# Fitting a helical minibinder to the copper-sensing repressor CsoR

A helical protein surface poses an awkward chemical problem. Its nonpolar side chains lie among charged and polar ones, so a partner must cover the former without stranding the latter away from water. The target here was CsoR, a bacterial copper-sensing transcriptional repressor, and the binder had 91 residues, with two helices joined by a loop. All structures and binding outcomes described here were computational predictions, not experimental measurements.

Target sequence: MGGLGIKEMTHHERVVHRLRIARGHLETVLKMAEDGKYCIDVINQSRAVQNALKETDYLLLENHLQTCVVGLVQKGKAKQSVEEIMTLFRNHDK

Starting binder: EDEEEIEEEIEELEELREELEELAARFMRRHMERLEEIRRLRRRYNSEAFREEEENAMSLDKSLSRLAFKLFKVIAELIAELREKLERIRR

Co-folded model of the target and the binder:
Amino acid sequence: MGGLGIKEMTHHERVVHRLRIARGHLETVLKMAEDGKYCIDVINQSRAVQNALKETDYLLLENHLQTCVVGLVQKGKAKQSVEEIMTLFRNHDK
Amino acid sequence: EDEEEIEEEIEELEELREELEELAARFMRRHMERLEEIRRLRRRYNSEAFREEEENAMSLDKSLSRLAFKLFKVIAELIAELREKLERIRR
């Protein structure tokens, strides 16, 4: 099973999968807090969720930039691609 | 293509490049501020989660820096192509 995933996930499917895992992990953090678990343990798990979300942001940004490079080769869409990336940077900055 | 339209497009791209530089600087400043806060928390709690957070913050900020640099190069190439087109028209 080196290629045990018979069906390879698309980029979209990988992003959704990472988000679903992070959501399930966050539910665990909530339960730990409700159960009065030691605060450092709760913080550790909360940070792990935050890290997983940040990695998802990286995948989204990197894939979008690759689309921009393709748009540069196809001159008619390059300006639109740049504008879309600038919008994402502006929204991420907020 | 109309020479005036090409000149206007170059100006618009140069303005976007300037805005990109401002955004990249803000991302870097925010990164440095967040790293200082994470390091402060790590010293206080000495937690594996904060060590992992520091490492991931470095990875995310590296990725943002690379993306900003790639976008800057894309804009520079677009401007260069438009300037060449403008020179051919003016001959």
């Amino acid at each position: 099973m080196g290629g045990l995933g018979i069906k390879e996930m698309t980029h979209h499917e990988r992003v959704v999968h990472r988000l679903r895992i992070a959501r399930g992990h966050l539910e665990t953090v909530l339960k730990m807090a409700e159960d009065g678990k030691y605060c450092i343990d709760v913080i550790n798990q909360s940070r792990a969720v935050q890290n997983a979300l940040k990695e998802t942001d990286y995948l989204l940004l990197e894939n979008h930039l690759q689309t921009c490079v393709v748009g540069l080769v196809q001159k008619g869409k390059a300006k639109q691609s740049v504008e879309e990336i600038m919008t994402l940077f502006r929204n991420h900055d907020k | 293509e109309d020479e005036e339209e090409i000149e206007e497009e170059i100006e618009e791209l140069e303005e976007l490049r300037e805005e990109l530089e401002e955004l990249a600087a803000r991302f870097m400043r925010r990164h440095m501020e967040r790293l200082e806060e994470i390091r402060r928390l790590r010293r206080r709690y000495n937690s594996e989660a904060f060590r992992e957070e520091e490492e991931n913050a470095m990875s995310l900020d590296k990725s943002l820096s690379r993306l900003a640099f790639k976008l800057f190069k894309v804009i520079a190439e677009l401007i260069a192509e438009l300037r060449e087109k403008l020179e051919r028209i003016r001959r």

Each candidate was made by changing the incumbent, the best design up to that point, and was judged against it.

## Candidate 1

The first candidate changed L to H at position 20 in the first helix, and A to Y at position 49 and V to G at position 74 in the second. The starting design had no reliable placement on the target, so the old residues had no assignable partners. The candidate ranked lower and was dropped. Its placement was also uncertain, leaving no contacts to explain the result.

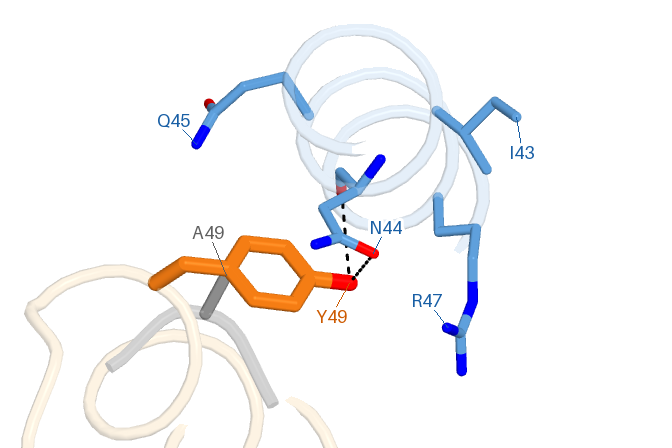
The change from A to Y at position 49, with target I43, N44, Q45 and R47; in close-ups the old side chain is gray, the new one orange and the target's residues blue. Throughout, dashed lines are the polar contacts of just the one model drawn; the discussion ignores those that don't recur across predictions.

## Candidate 2

Next came N to S at position 56 and K to A at position 70, both in the second helix of the still unplaced binder. The pair was computed to be favorable and became the incumbent. A credible complex emerged, with binder S56 hydrogen-bonded to target N51 and binder A70 grazing target L65. Shorter side chains may have let the helix approach more closely, though neither was tested alone.

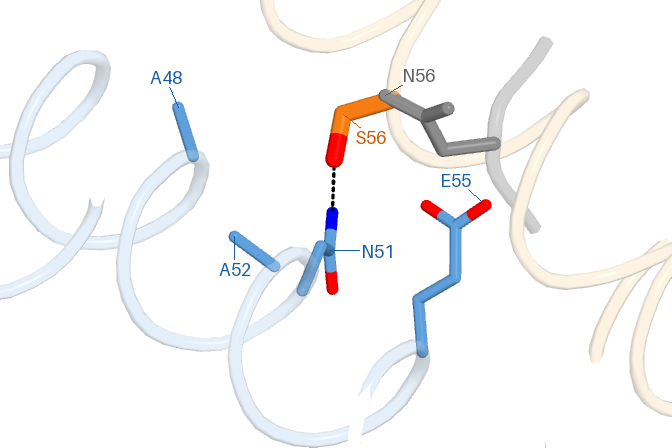
N to S at position 56, with target A48, N51, A52 and E55.

## Candidate 3

This candidate changed E to D at position 19, L to R at position 60 and L to N at position 67. The glutamate had formed a salt bridge with target R90. Position 60 had rested on target N51, K54, E55 and Y58, and position 67 on target Y58, L61, E62 and F89.

It ranked lower, and the placement became unreliable again. Bringing polar groups against partly nonpolar surface may have been costly, as may shortening the acid.

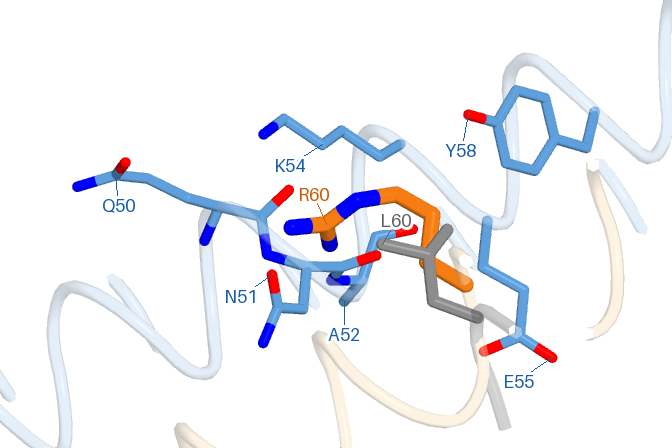
L to R at position 60, laid onto the earlier design's pose, with target Q50, N51, A52, K54, E55 and Y58.

## Candidate 4

A single change, L to Y at position 64, replaced a second-helix leucine lying against target Y58 and F89. It was predicted to be advantageous and was kept. The tyrosine had the same partners, and its broad ring probably fitted those aromatic side chains better. Elsewhere, binder R26 gained a salt bridge to target D93, while binder F27 left target F89 and D93.

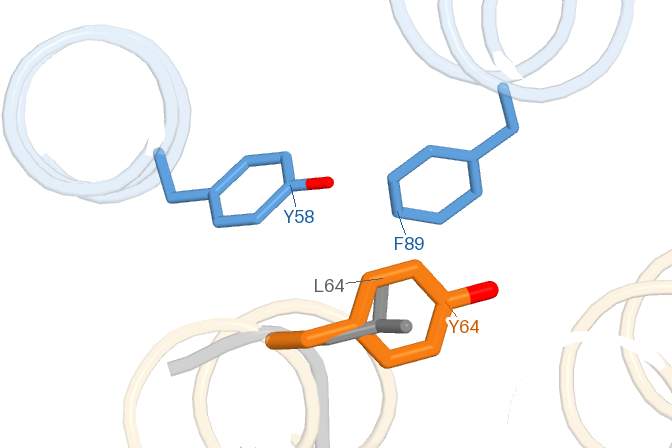
L to Y at position 64, with target Y58 and F89.

## Candidate 5

The changes were L to K at position 16, E to Y at position 53 and L to F at position 71. Position 16 had touched target E83, position 53 had paired with target R47, and position 71 had sat on a hydrophobic patch formed by target L65, V82, I85, M86 and F89.

The candidate ranked higher and took over. Binder K16 formed a salt bridge with target E83, despite the like charge of target R90 nearby. Binder Y53 lay along target N44 and R47, and binder F71 occupied the same patch as the leucine. Better charge matching or fuller packing could each have contributed.

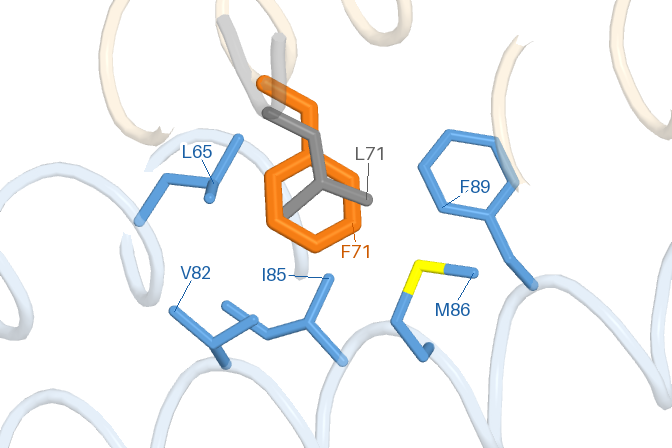
L to F at position 71, with target L65, V82, I85, M86 and F89.

## Candidate 6

Here the second helix received F to I at position 50, A to Y at position 57 and F to A at position 71. The first two sites had only brushed target N44 and N51, respectively, while the third covered the hydrophobic patch.

The set was predicted to be tolerated, with no gain, so the incumbent stayed. Binder A71 retained only faint contact with target L65 and I85, and binder Y57 still barely reached the target. Compensation may have come from binder I50 packing on target N44 and binder Y45 engaging target Y38 and D41.

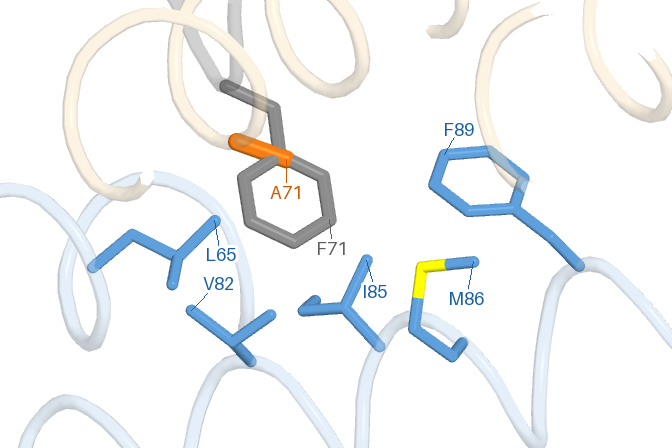
F to A at position 71, with target L65, V82, I85, M86 and F89.

## Candidate 7

Two leucines were changed, L to I at position 23 and L to A at position 60. The former had packed against target F89 and R90, the latter against target N51, K54, E55 and Y58. The candidate ranked about level and was not adopted. Binder I23 kept target R90, while binder A60 kept only a backbone hydrogen bond to target E55. The leucine's packing on that largely polar stretch was apparently dispensable.

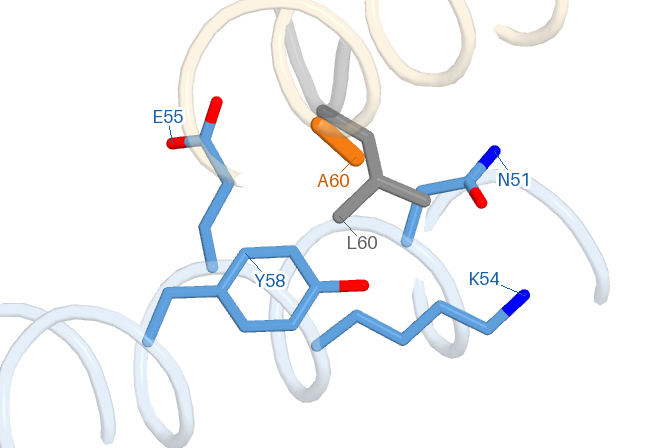
L to A at position 60, with target N51, K54, E55 and Y58.

## Candidate 8

This candidate combined S to Y at position 47, F to H at position 50 and V to F at position 74. The serine, in the loop, had hydrogen-bonded to target D41, the phenylalanine had skimmed target N44, and the valine had packed on target L65 and V69.

The combination was computed to be unfavorable. Binder Y47 found no stable partner, binder H50 just reached target R47, and binder F74 exchanged target L65 for L72. Binder A49 also lost target D41 and Q45, suggesting a loosened grip near the loop.

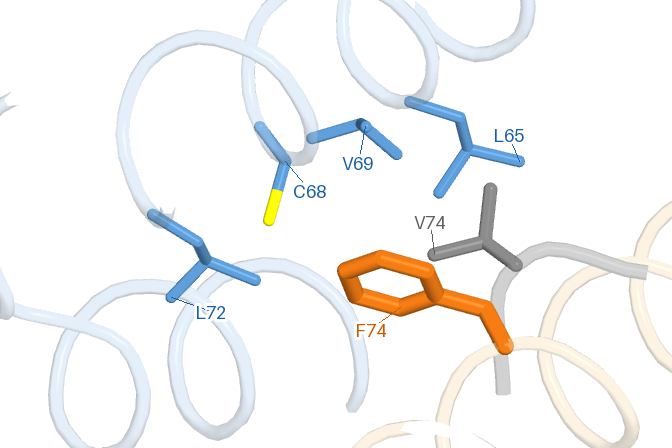
V to F at position 74, with target L65, C68, V69 and L72.

## Candidate 9

The substitutions were conservative: E to D at position 12, Y to F at position 64 and L to I at position 78. The old residues had, in order, paired with target K79, packed on target Y58 and F89, and touched target L72.

The net effect was computed to be neutral, and the incumbent remained. Binder D12 barely reached the lysine, while binder I78 added target A78. Binder F64 kept both aromatic partners, suggesting that the ring mattered more than the hydroxyl.

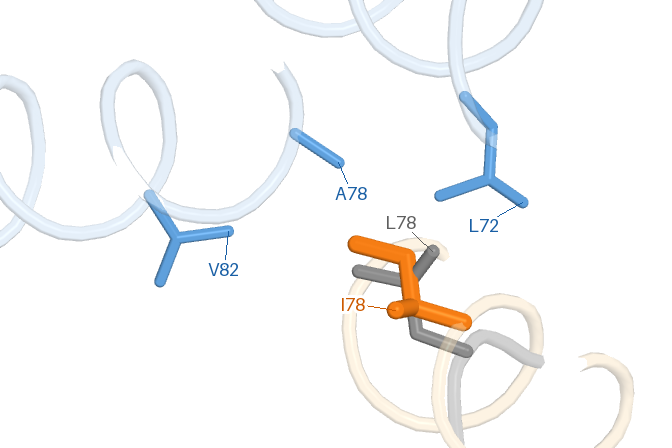
L to I at position 78, with target L72, A78 and V82.

## Candidate 10

Side chains were trimmed by L to A at positions 13 and 23 and S to G at position 59. Position 13 had grazed target V82, position 23 had packed on target F89 and R90, and position 59 had hydrogen-bonded to target E55.

The changes were predicted to be damaging. Binder A13 lost steady contact, binder A23 lost target R90, and binder G59 gave up the hydrogen bond. These losses probably added up, and glycine may also have destabilized the helix.

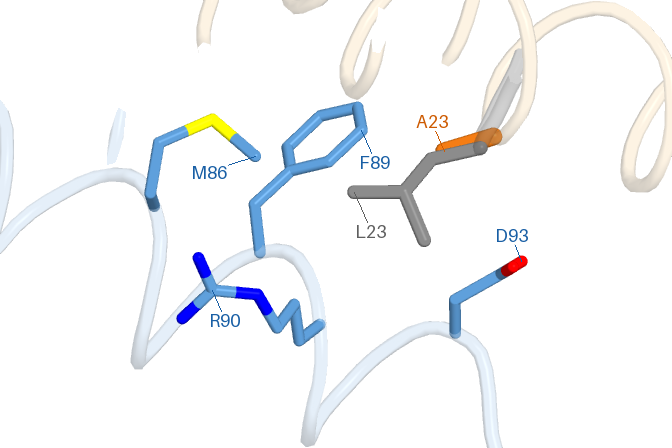
L to A at position 23, with target M86, F89, R90 and D93.

## Candidate 11

This round brought L to Q at position 20, S to H at position 47, F to Y at position 50 and A to P at position 57. The leucine had packed on target M86 and F89, and the serine had bonded to target D41. The other two had lightly touched target N44 and N51.

The candidate ranked far lower. Binder Q20 held a polar amide against the same hydrophobic partners, while binder H47 and Y50 had no lasting contacts. Binder P57 packed on target N51, but proline cannot donate a backbone hydrogen bond and may have distorted the helix. Any of these could have contributed.

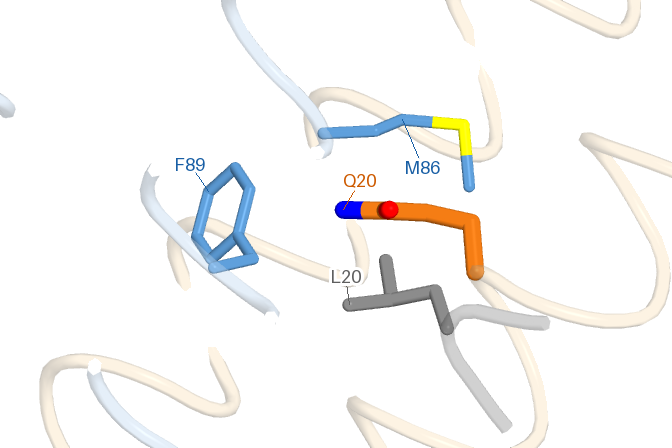
L to Q at position 20, with target M86 and F89.

## Candidate 12

L to I at position 23 and L to A at position 60 returned, joined by S to R at position 59 and L to A at position 67. The serine had hydrogen-bonded to target E55, and the leucine at 67 had contacted target Y58, L61, E62 and F89.

This set was computed to be favorable and became the incumbent. Binder R59 formed a salt bridge with target E55, and binder A67 retained target Y58 and E62. Binder R66 and A70 gained packing on target E62 and L65, respectively, hinting that less bulk let the helix settle closer. Because the returning pair had been neutral, the benefit probably involved position 59, position 67 or both.

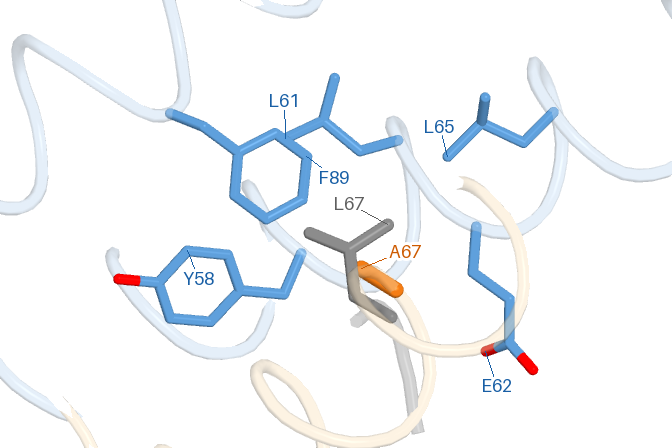
L to A at position 67, with target Y58, L61, E62, L65 and F89.

## Candidate 13

The changes were E to L at position 19, A to M at position 49 and E to D at position 52. Position 19 had touched target M86 and paired with target R90, position 49 had packed on target D41 and Q45, and position 52 had hydrogen-bonded to target Q45.

The candidate ranked below the incumbent. Binder D52 preserved the hydrogen bond and binder M49 added target M32, but binder L19 kept only target M86. The lost salt bridge was a plausible cause, although binder Y53 also slipped off target N44.

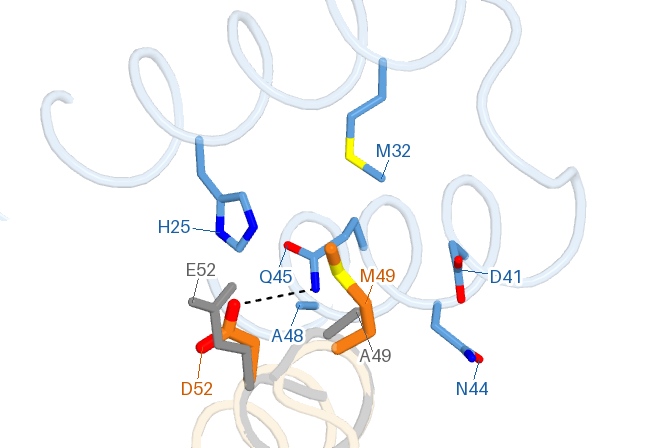
A to M at position 49 and E to D at position 52, with target H25, M32, D41, N44, Q45 and A48.

## Candidate 14

A to G at position 57 removed a methyl group that skimmed target N51, and Y to W at position 64 enlarged the ring against target Y58 and F89. The pair was predicted to be tolerated but offered no advantage, and was not kept. Binder G57 remained marginal, while binder W64 also reached target H92. This site seemed to accept aromatic rings of different sizes.

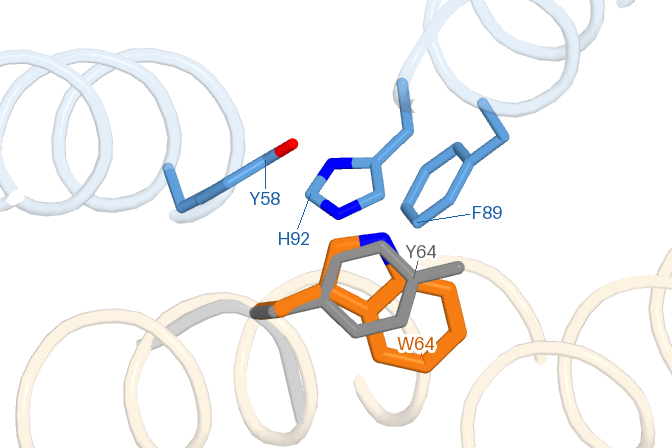
Y to W at position 64, with target Y58, F89 and H92.

## Candidate 15

E to R at position 12 reversed the charge paired with target K79, and F to H at position 71 altered the ring on the hydrophobic patch. Together they were computed to be strongly unfavorable. Binder R12 now faced a like charge, and binder H71 set polar nitrogens against the same nonpolar partners. Earlier candidates had tolerated a shorter acid at 12 and alanine at 71, so mismatched chemistry probably cost more than missing contact, though the two changes could not be separated.

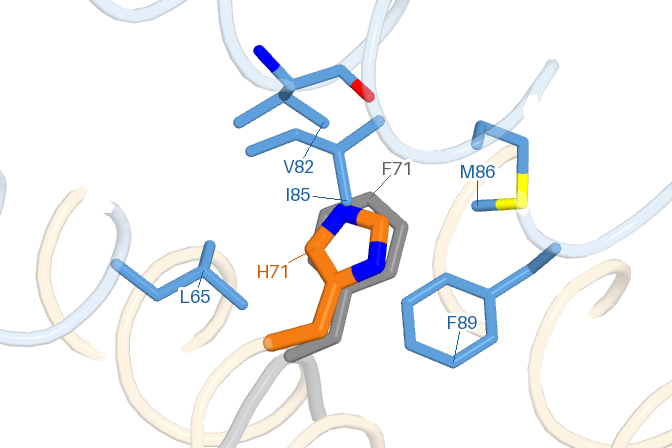
F to H at position 71, with target L65, V82, I85, M86 and F89.

## Candidate 16

This candidate carried R to N at position 26, E to D at position 37 and A to L at position 67. The arginine had paired with target D93, the glutamate had no steady partner, and the alanine had touched target Y58 and E62.

It ranked lower. Binder N26 lost the salt bridge, and binder D37 stayed out of contact. Binder L67 regained target L61 and F89, but binder S63 and A70 lost their packing on target E55 and L65. The leucine may have propped the helix away, though the lost charge pair could also explain the decline.

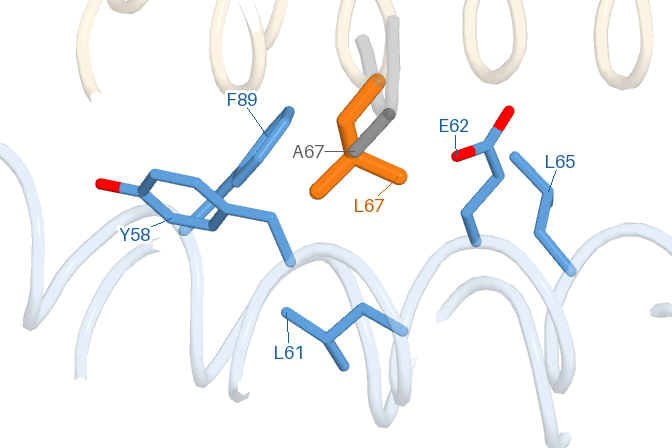
A to L at position 67, with target Y58, L61, E62, L65 and F89.

## Candidate 17

The changes were Y to N at position 45, Y to W at position 64 and A to W at position 70. The loop tyrosine had packed on target I40 and hydrogen-bonded to target D41. Position 64 had faced target Y58 and F89, and position 70 target L65.

The ranking was essentially unchanged, and the incumbent stood. Binder N45 only brushed target I40 and N44, while binder W64 added target H92 and binder W70 spread over target E62, L65 and Q66. Gains and losses may have cancelled, and position 70 evidently did not have to be small.

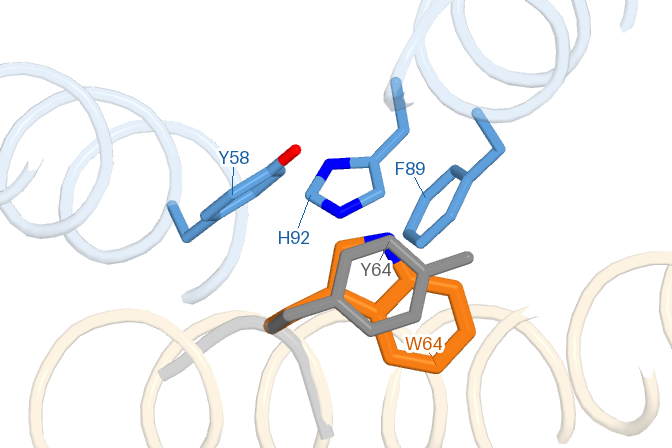
Y to W at position 64, with target Y58, F89 and H92.

## Candidate 18

This candidate changed L to Y at position 13, Y to R at position 45 and S to A at position 63. The old residues had contacted target V82, target I40 and D41, and target E55, respectively.

The set was predicted to be advantageous and was kept. Binder R45 formed a salt bridge with target D41 and packed on target Y38. Binder Y13 stayed on target V82, and binder A63 added target Y58. The new charge pair and alanine's preference for helices were both plausible contributors.

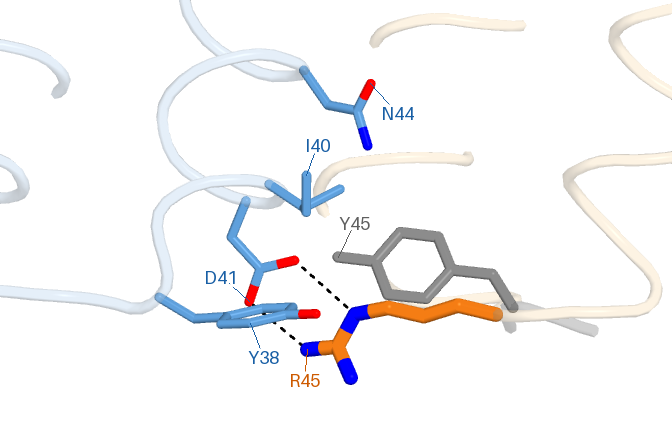
Y to R at position 45, with target Y38, I40, D41 and N44.

## What this target wants from a binder

Candidate 18 was the best design overall. It carried the changes from candidates 2, 4, 5, 12 and 18, ranked far higher than the start, and had a confidently predicted interface.

Final binder: EDEEEIEEEIEEYEEKREELEEIAARFMRRHMERLEEIRRLRRRRNSEAFREYEESAMRADKAYSRAAFAFFKVIAELIAELREKLERIRR

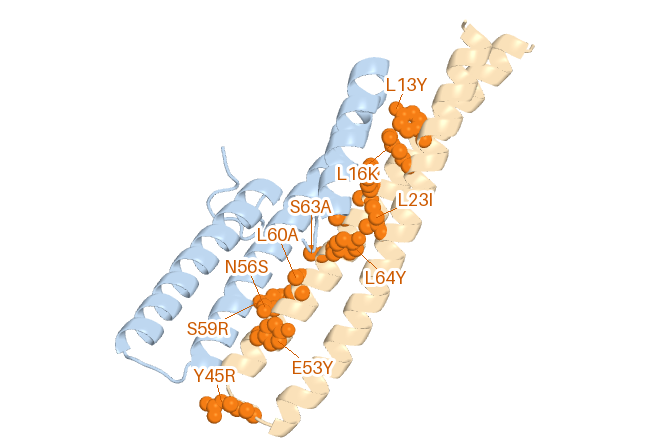
The whole final complex, with the target in pale blue, the binder in pale orange and side chains that differ from the start as orange spheres.

The predictions favored nonpolar cover around target F89, supplied by binder L20, I23, Y64, A68 and F71, with binder Y13 on target V82 and binder V74 on target L65 and V69. An aromatic ring at position 64 had the clearest support, since tyrosine was tested alone, and phenylalanine and tryptophan were tolerated. Position 71 seemed to need nonpolar character more than bulk.

Around this core, the predictions favored complementary charges. Binder E9, E12 and E19 paired with target K75, K79 and R90, while binder K16, R30, R45, R59 and R66 paired with target E83, D93, D41, E55 and E62, respectively. Binder S47, E52 and S56 added hydrogen bonds to target D41, Q45 and N51, and binder Y53 lay against target N44 and R47. Alanine suited positions 60, 63 and 67, where the second helix crossed target E55, Y58 and E62.

The predictions argued against polar side chains at positions 20 and 71, a positive charge at 12, loss of the glutamate at 19, rings in place of the serine at 47, and proline within the second helix. Most of these preferences were inferred from grouped changes, and all await experimental testing.